Client: My target is an OmpR/PhoB-type domain-containing protein: MKKNIGYVNLDSSIALWLMEHLPPGELKNGIEDLLNKECSSLILESDTDELSVWDHSVIRCGTLEIYPKSRKVEQNGTEISLTPKEFDILLFLARNRGEVFTKEQIYQAVWDGEYLMDDSNIMAFIRKIRKKIEPNPDAPEYIVTIWGIGYKFSDRL

The starting design is a 64-residue minibinder: QRLEFAGPNQPLEAVFRYDDGTVVTIYIFLLRERGRELELLLVFVVERDGEKVSFARRVRVRQQ

Modelled complex:
């Protein structure tokens, strides 16, 4: 019988630190799964399906619908065309609805270590997304600015 | 053992690579530090079969 063997890279010490210090719960269980090398699926259960990374369910908020699998966005049933990075930002925010993210956190989540000299352009990407999805881009309802901190996807729709 | 952060915009990074080609990256941001209590934002990026998904979890921990 062949044992399932995953590789844990050179940074496993951070994951072990997390195991030592995280409170009991779904996040700790998910880190443990990563460390065990025998788990091929990442399922970090919480109060939501946020950590079920292969769930392609449609995200519905107000009249906005986001289709992760087909990478499609509709507003009132009309398809909206987003660039790949615009879509990735929208999806990340929507999957983490209600959580506030700084520009740097959004950059890391969407670019994932890519070295781009224009990472300070997150504000420009947000403005472009707002023009496409917001009924009034100057008074946004979906992607809200939290002044002095960053952006969130609204949890009030 | 203590984690050391260079600043609020310099996350720590842990990368896990699996035999099936899955890559999981965890970016750990320090949101707040008060004594030994840390508030962290963990940003997960999972790449598998050409698909990439990211999500985040906020947590408070106490380090020694």
């Amino acid at each position: 019988m062949k044992k399932n063997i995953g590789y844990v890279n050179l940074d496993s010490s951070i994951a072990l630190w997390l195991m030592e210090h995280l409170p009991p719960g779904e996040l700790k269980n998910g880190i443990e799964d990563l460390l065990n090398k025998e788990c091929s699926s990442l399922i970090l259960e919480s109060d939501t399906d946020e950590l079920s990374v292969w769930d392609h369910s449609v995200i519905r908020c107000g009249t906005l619908e986001i289709y992760p699998k087909s990478r499609k966005v509709e507003q009132n049933g009309t398809e909206i065309s987003l660039t790949p990075k615009e879509f990735d930002i929208l999806l990340f925010l929507a999957r983490n609805r209600g959580e506030v993210f700084t520009k740097e956190q959004i950059y890391q989540a969407v670019w994932d270590g890519e070295y781009l000299m224009d990472d300070s352009n997150i504000m420009a990407f947000i403005r472009k997304i707002r023009k496409k999805i917001e009924p009034n881009p100057d008074a946004p309802e979906y992607i809200v600015t939290i002044w002095g901190i960053g952006y969130k996807f609204s949890d009030r729709l | 053992q203590r984690l050391e952060f260079a600043g609020p915009n310099q996350p720590l990074e842990a990368v896990f690579r699996y035999d099936d080609g899955t890559v999981v990256t965890i970016y750990i941001f320090l949101l707040r530090e008060r004594g030994r209590e840390l508030e962290l934002l963990l940003v997960f990026v999972v790449e598998r079969d050409g698909e990439k998904v990211s999500f985040a979890r906020r947590v408070r921990v106490r380090q020694q």

Where does it sit?

Consultant: Its four strands lie against two regions of the target. One includes the target's hydrophobic helical residues I14, W17, L18, L27, I31 and L34. The other includes target F92, F101, Q105, Q108, A109 and the acidic loop residue D112. All structures and effects discussed here are computed predictions, plausible but not confirmed by measurement. Each mutant is compared with the reference, meaning the best design so far.

Client: What does L3S + L31R do to the binder?

Consultant: Predicted affinity decreases sharply, and no reliable pose emerges. Binder L3, in a loop, rests against target W17, while binder L31 on strand 2 only grazes target Q105. Losing the leucine's cover over the tryptophan may matter, but I can't separate that from the added charge.

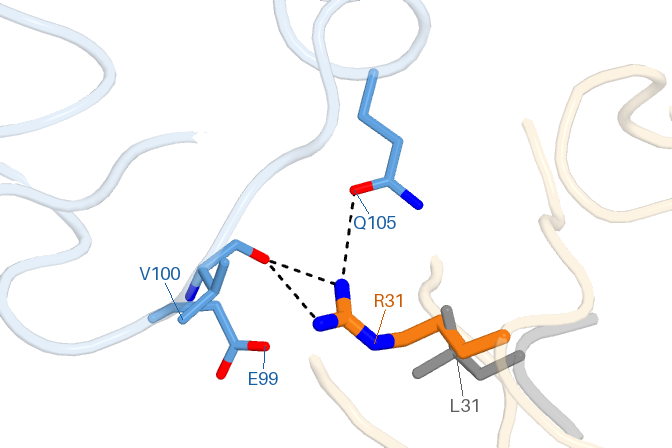
L31R is shown near target E99, V100 and Q105, with the old side chain gray, the new one orange and target residues blue. Only one of the repeated predictions is pictured each time, with dashes for its possible hydrogen bonds; some don't hold up in repeat predictions, and the text doesn't count them.

Client: How about G7S + T25S?

Consultant: The pair is predicted to be tolerated, without benefit, so the reference stays. Loop position 7 has no lasting contact with the target either way, and position 25 on strand 2 just brushes target D112 as threonine or serine. Binder Y27 gains a hydrogen bond to that aspartate's backbone, to no evident advantage.

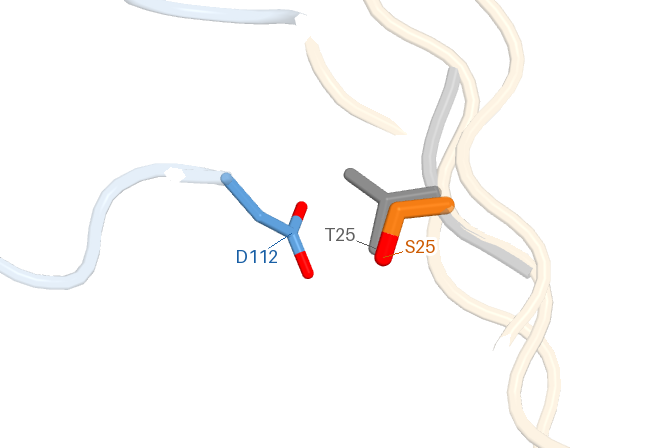
T25S is shown beside target D112.

Client: And F44V?

Consultant: This mutant is expected to be a weaker binder. The phenylalanine on strand 3 reaches target L27, I31 and L44, and valine seems too short to fill that hydrophobic patch. Binder V59 also loses target P23 and L27, and a new contact between binder I26 and target I31 doesn't compensate.

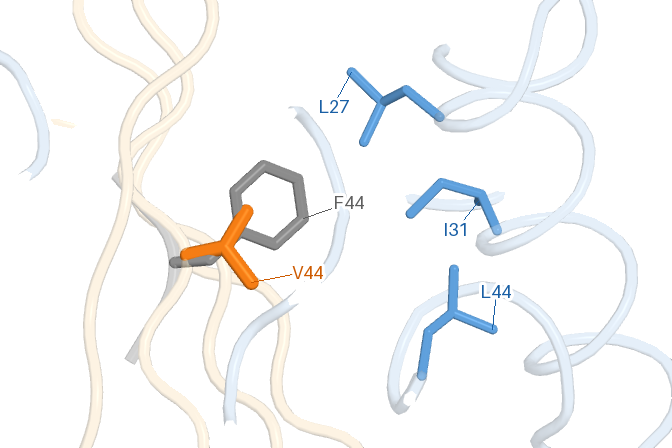
F44V is shown with target L27, I31 and L44.

Client: What happens with A56W?

Consultant: It is disfavored by the calculation. The alanine on strand 4 sits against target F101, with a backbone hydrogen bond to target N96. Tryptophan instead meets target F92, R95 and N96, and the binder shifts. Its loop gains contacts with target T102 and Q105, but its P11 leaves target Q108 and its Y27 leaves target D112. The large ring probably fits only by displacing the binder.

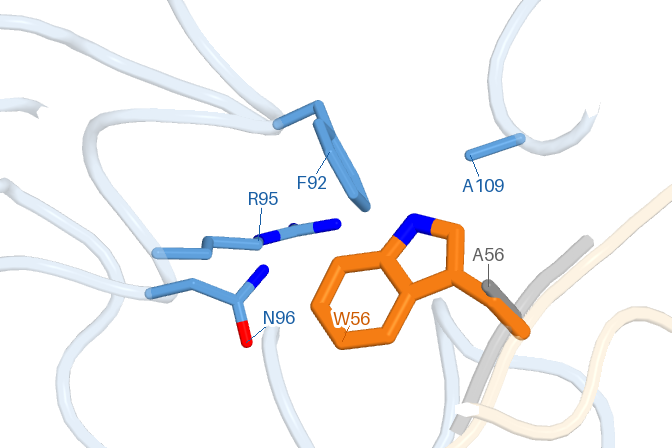
A56W is shown with target F92, R95, N96 and A109, the old binder laid onto the new pose.

Client: What about V46R + S54Y?

Consultant: They are predicted to be severely damaging, leaving no dependable pose. In the reference, binder V46 lies against target V53 and W54, while binder S54 nestles against target F92 and A109 and hydrogen-bonds to the latter's backbone. Either a charge on a hydrophobic surface or a ring in a serine-sized space could be responsible.

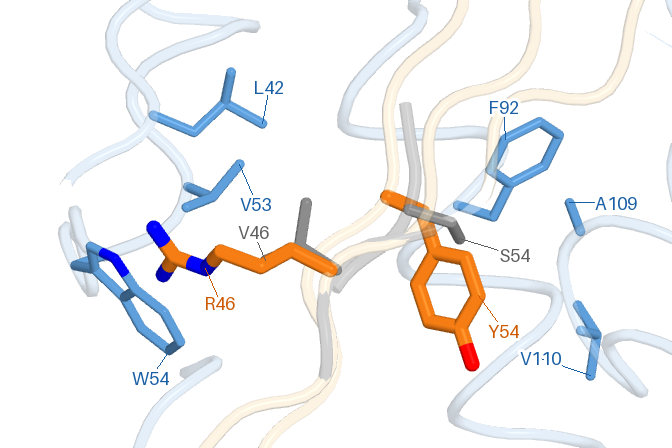
V46R + S54Y is laid onto the earlier pose, near target V53, W54, F92 and A109.

Client: Does E13L change anything?

Consultant: Predicted affinity is essentially unchanged, and the replacement isn't kept. The glutamate on strand 1 skims target D11 and I14, and leucine makes similarly faint contact with target V8, N9, L10 and I14. Presumably too little of it is buried to matter.

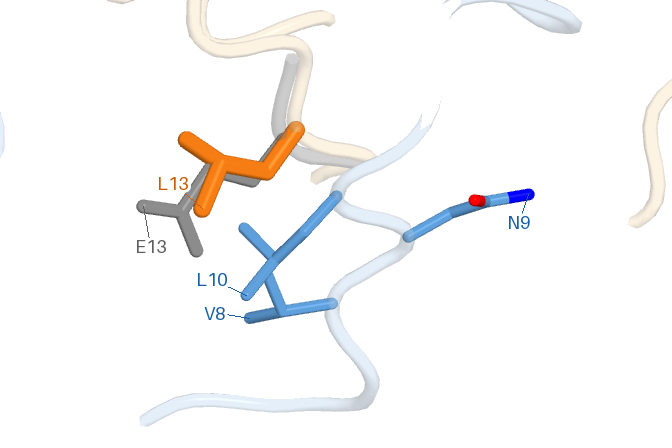
E13L is shown beside target V8, N9 and L10.

Client: How does L3E + A56L fare?

Consultant: It is predicted to impair binding greatly, and the binder can't be placed with confidence. Glutamate puts a charge where leucine covered target W17, and position 56 gains bulk next to target F101. The earlier A56W result makes crowding plausible, though either replacement could be at fault.

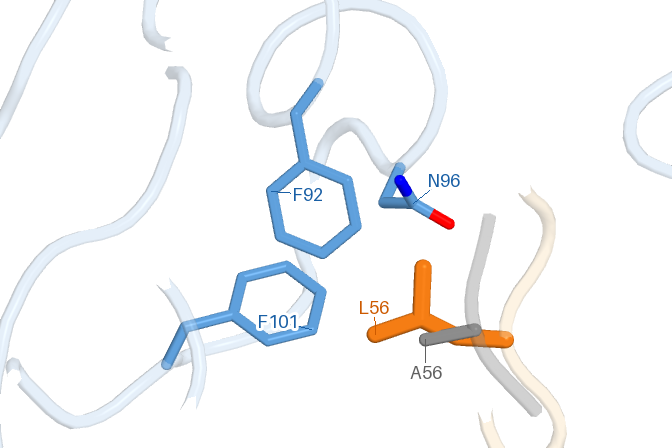
A56L is laid onto the earlier pose, beside target F92, N96 and F101.

Client: And Y27S + F55K?

Consultant: Predicted affinity decreases. Binder Y27 on strand 2 lies along target Q108 and D112, hydrogen-bonding to that aspartate and to the backbone of target G113. Serine reaches only target Q108, though it forms a hydrogen bond there. On strand 4, lysine gives up the phenylalanine's packing against target L44 and V53 for glancing contacts. Both positions lose contact, so the blame may be shared.

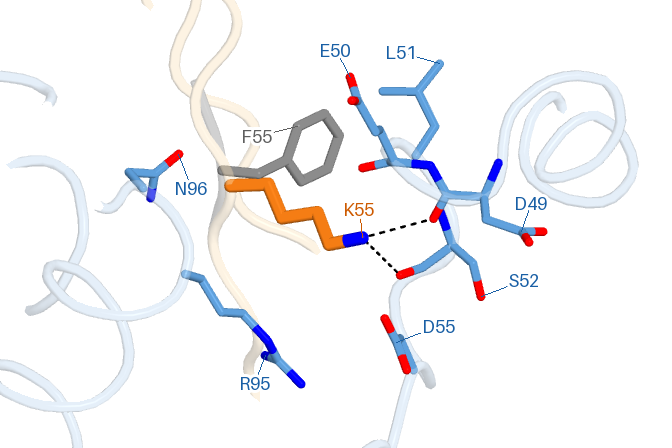
F55K is shown with nearby target residues including S52, R95 and N96.

Client: What does L40F give?

Consultant: The calculation disfavors it. Leucine and phenylalanine on strand 3 both lean on target W17, so the contacts don't explain the loss. Pairing two aromatic rings is evidently no guarantee of a gain.

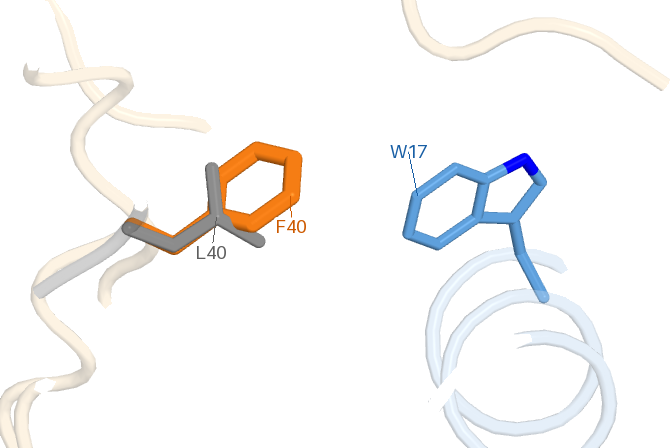
L40F is shown against target W17.

Client: What about A14R + Y27F?

Consultant: Expect a weaker binder. Arginine on strand 1 keeps the alanine's contact with target I14 and adds a salt bridge to target D11, but binder F16 loses target A15. Phenylalanine at 27 preserves the ring's packing while dropping the tyrosine's hydrogen bonds. The missing hydroxyl may outweigh the salt bridge, or the arginine may itself be awkward.

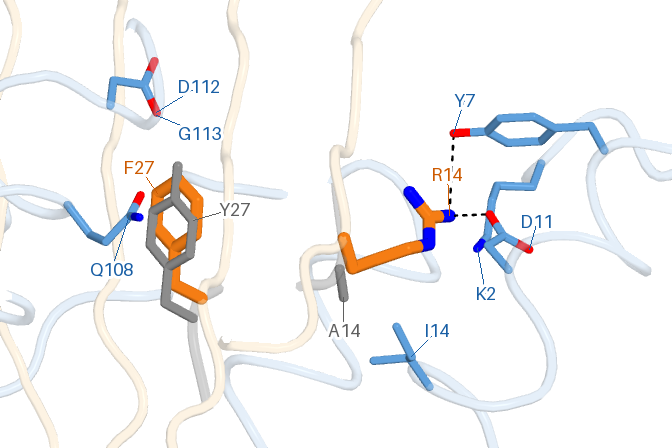
A14R + Y27F is shown with target residues including D11, I14, Q108, D112 and G113.

Client: And E47R + Q64N?

Consultant: Predicted affinity increases, and this mutant becomes the reference. The glutamate on strand 3 sat near the like charge of target D112, whereas arginine lies against that residue and forms a salt bridge. Binder K52 gives up its own bridge there, hydrogen-bonds to the backbone of target V110 and comes near the positive target K85. Position 64 stays marginal, close to target H21. The charge reversal is the likelier cause, although no mutant isolates it.

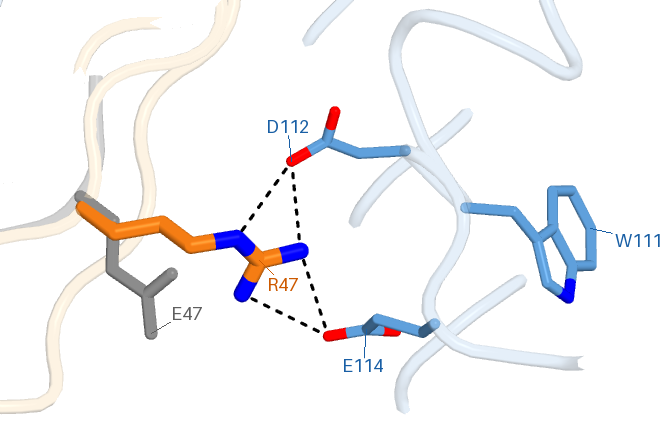
E47R is shown with target W111, D112 and E114.

Client: How does R48K + R57P compare?

Consultant: This pair is predicted to be damaging. Binder R48 rests on target W54, while lysine merely grazes target S40. At 57, proline keeps target L27 but loses target L51. Proline also lacks a backbone NH and may disturb strand 4, though its share of the loss is unknown.

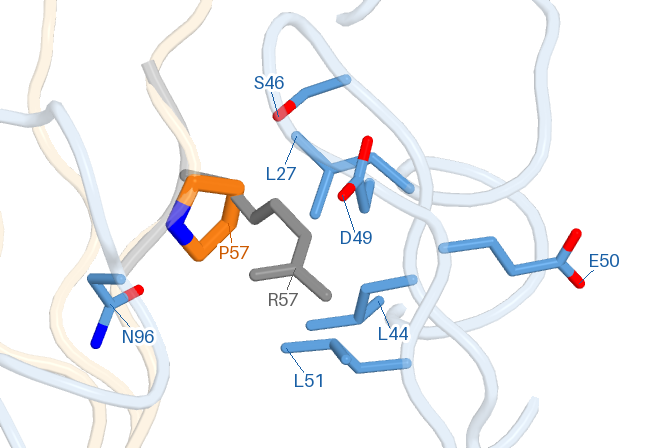
R57P is shown among target residues including L27 and L51.

Client: What of L3T + A14G?

Consultant: A much weaker binder is expected. Threonine at 3 still touches target W17 and even hydrogen-bonds to it, but glycine at 14 loses target I14. Elsewhere, binder F16, R57 and V59 lose target L35, L27 and P23, respectively. Glycine's flexibility may loosen strand 1, although the threonine could contribute too.

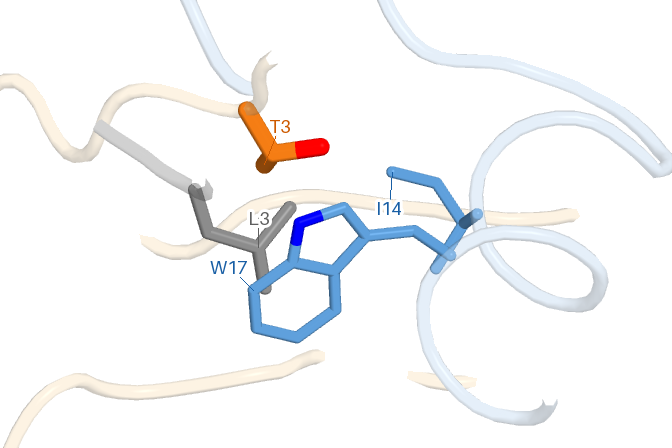
L3T is shown with target I14 and W17.

Client: And A14T?

Consultant: It is predicted to improve binding and joins E47R + Q64N in the reference. Both side chains meet target I14, so the contacts show no clear cause. Threonine is a little larger and its branched shape suits a strand, which may improve the fit or steady the backbone.

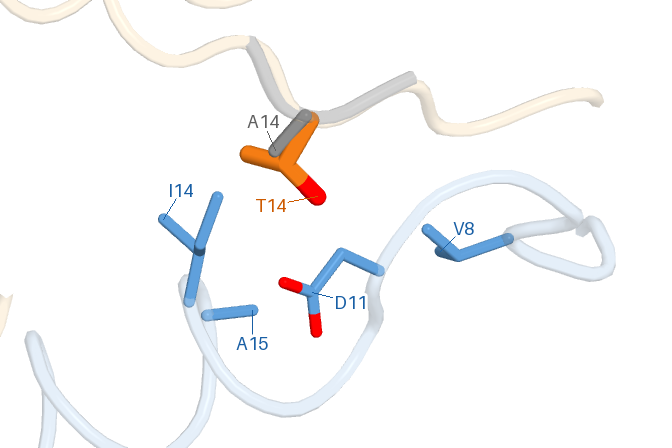
A14T is shown with target V8, D11, I14 and A15.

Client: What does Q1S + E13V do?

Consultant: It is favored by the calculation, and both replacements are carried forward. The contacts don't explain why. Serine loses the glutamine's packing and backbone hydrogen bond with target W17, and position 13 still only brushes target I14. Binder P11 also leaves target Q108, and binder Y27 loses its bond to target G113. Valine's preference for strands might help, but that is conjecture.

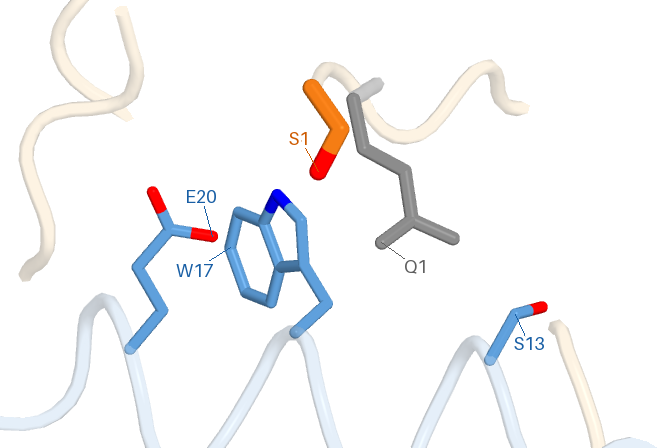
Q1S is shown near target S13, W17 and E20.

Client: How about F16Y + D19L?

Consultant: Predicted affinity decreases steeply. Binder F16 on strand 1 sits among target N9, A15, L34 and L35, and tyrosine trades target L34 for target Y7. Loop position 19 touches target G6 either way. A hydroxyl in a largely hydrophobic site could be costly, as could removing an aspartate that may shape the loop, but the modest contact changes leave this unsettled.

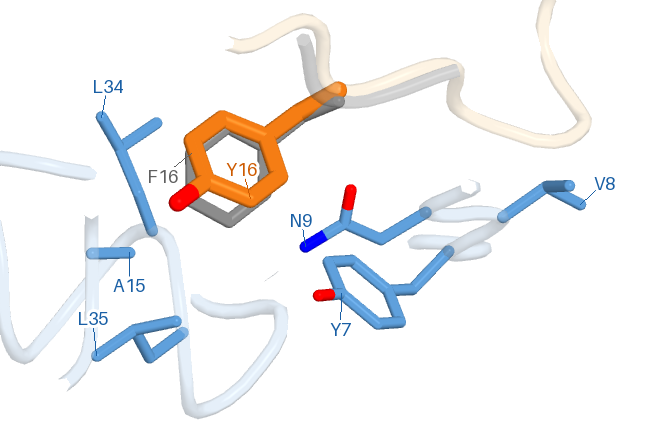
F16Y is shown with target residues including Y7, N9, A15, L34 and L35.

Client: And V59F?

Consultant: That is predicted to impair binding. Valine on strand 4 fits against target L22, P23 and L27. Phenylalanine reaches target L18 but loses target P23, and binder V61 comes off target L22. The ring seems to disrupt packing that suits the smaller residue.

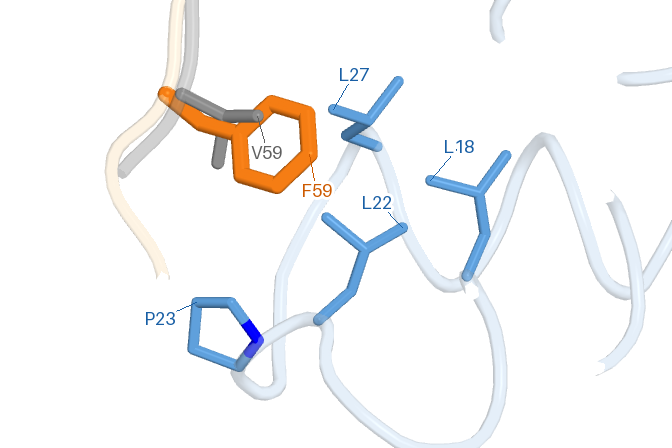
V59F is shown with target L18, L22, P23 and L27.

Client: What happens with L12P + F16N?

Consultant: The calculation strongly disfavors it. Binder L12 had only a faint contact with target I14, but binder F16 was well packed, and neither new residue holds a contact. Binder T14 also loses target I14, binder Y18 its bond to target L34, and binder R57 its contact with target L27. Removing the ring and putting proline into strand 1 could each unsettle this side of the interface.

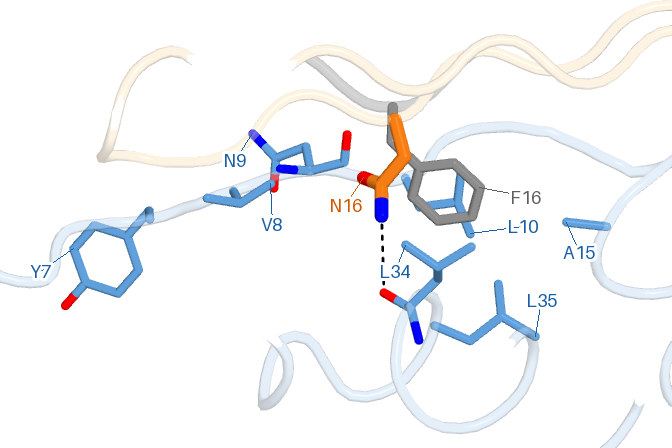
F16N is shown with target residues including N9, A15, L34 and L35.

Client: And T14A + R34E?

Consultant: This is expected to be a weaker binder. In the current reference, binder T14 hydrogen-bonds to target N9 and the backbone of target D11, besides touching target I14. Alanine loses those bonds and scarcely reaches the isoleucine, and binder Y18 loses target I5. Position 34 makes no lasting contact either way. Together with the A14T result, this points to the lost threonine.

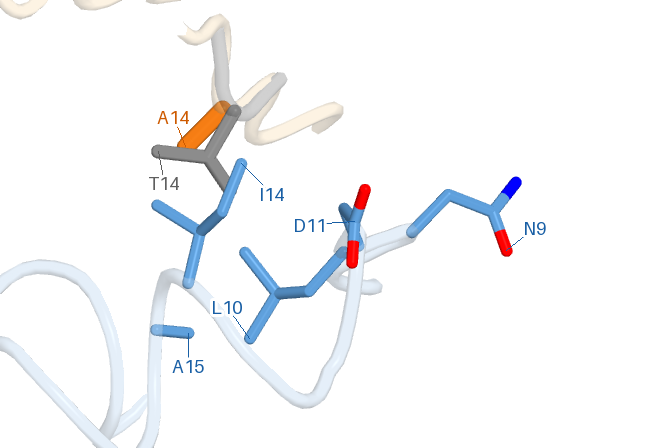
T14A is shown with target N9, L10, D11, I14 and A15.

Client: Which design comes out best overall?

Consultant: The one carrying Q1S + E13V + A14T + E47R + Q64N. It has a confidently modelled interface and is expected to be a much stronger binder than the start. Its sequence is: SRLEFAGPNQPLVTVFRYDDGTVVTIYIFLLRERGRELELLLVFVVRRDGEKVSFARRVRVRQN

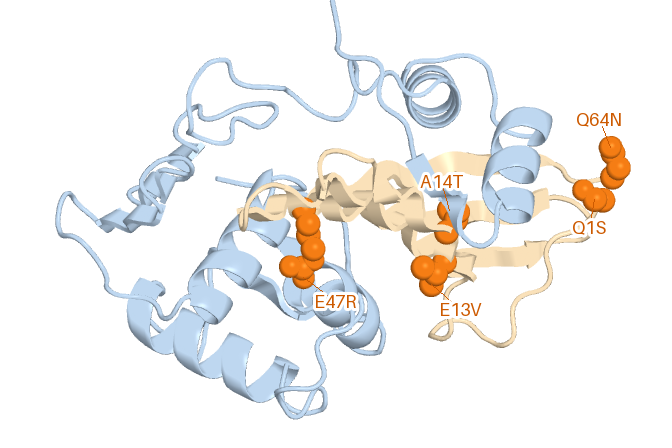
The final complex is shown with the target pale blue, the binder pale orange and side chains that differ from the start as orange spheres.

Client: So what does this target want from a binder?

Consultant: The predictions favor hydrophobic side chains sized to their sites. That means phenylalanine at 44 against target L27 and I31, but valine at 59 and leucine at 40, where phenylalanine does worse. Near target F92 and F101, they favor a small residue at 56. Binder L3 on target W17, binder F16 beside target L34 and L35, and the small binder S54 also look worth keeping, though that evidence comes from paired replacements.

Among polar residues, they favor threonine at 14, which can both pack and hydrogen-bond. The acidic loop with target D112 and E114 appears to suit arginine at 47 and tyrosine at 27, again judging from pairs. They suggest avoiding negative charge beside that loop, polar replacements at hydrophobic contacts, and proline or glycine within the strands.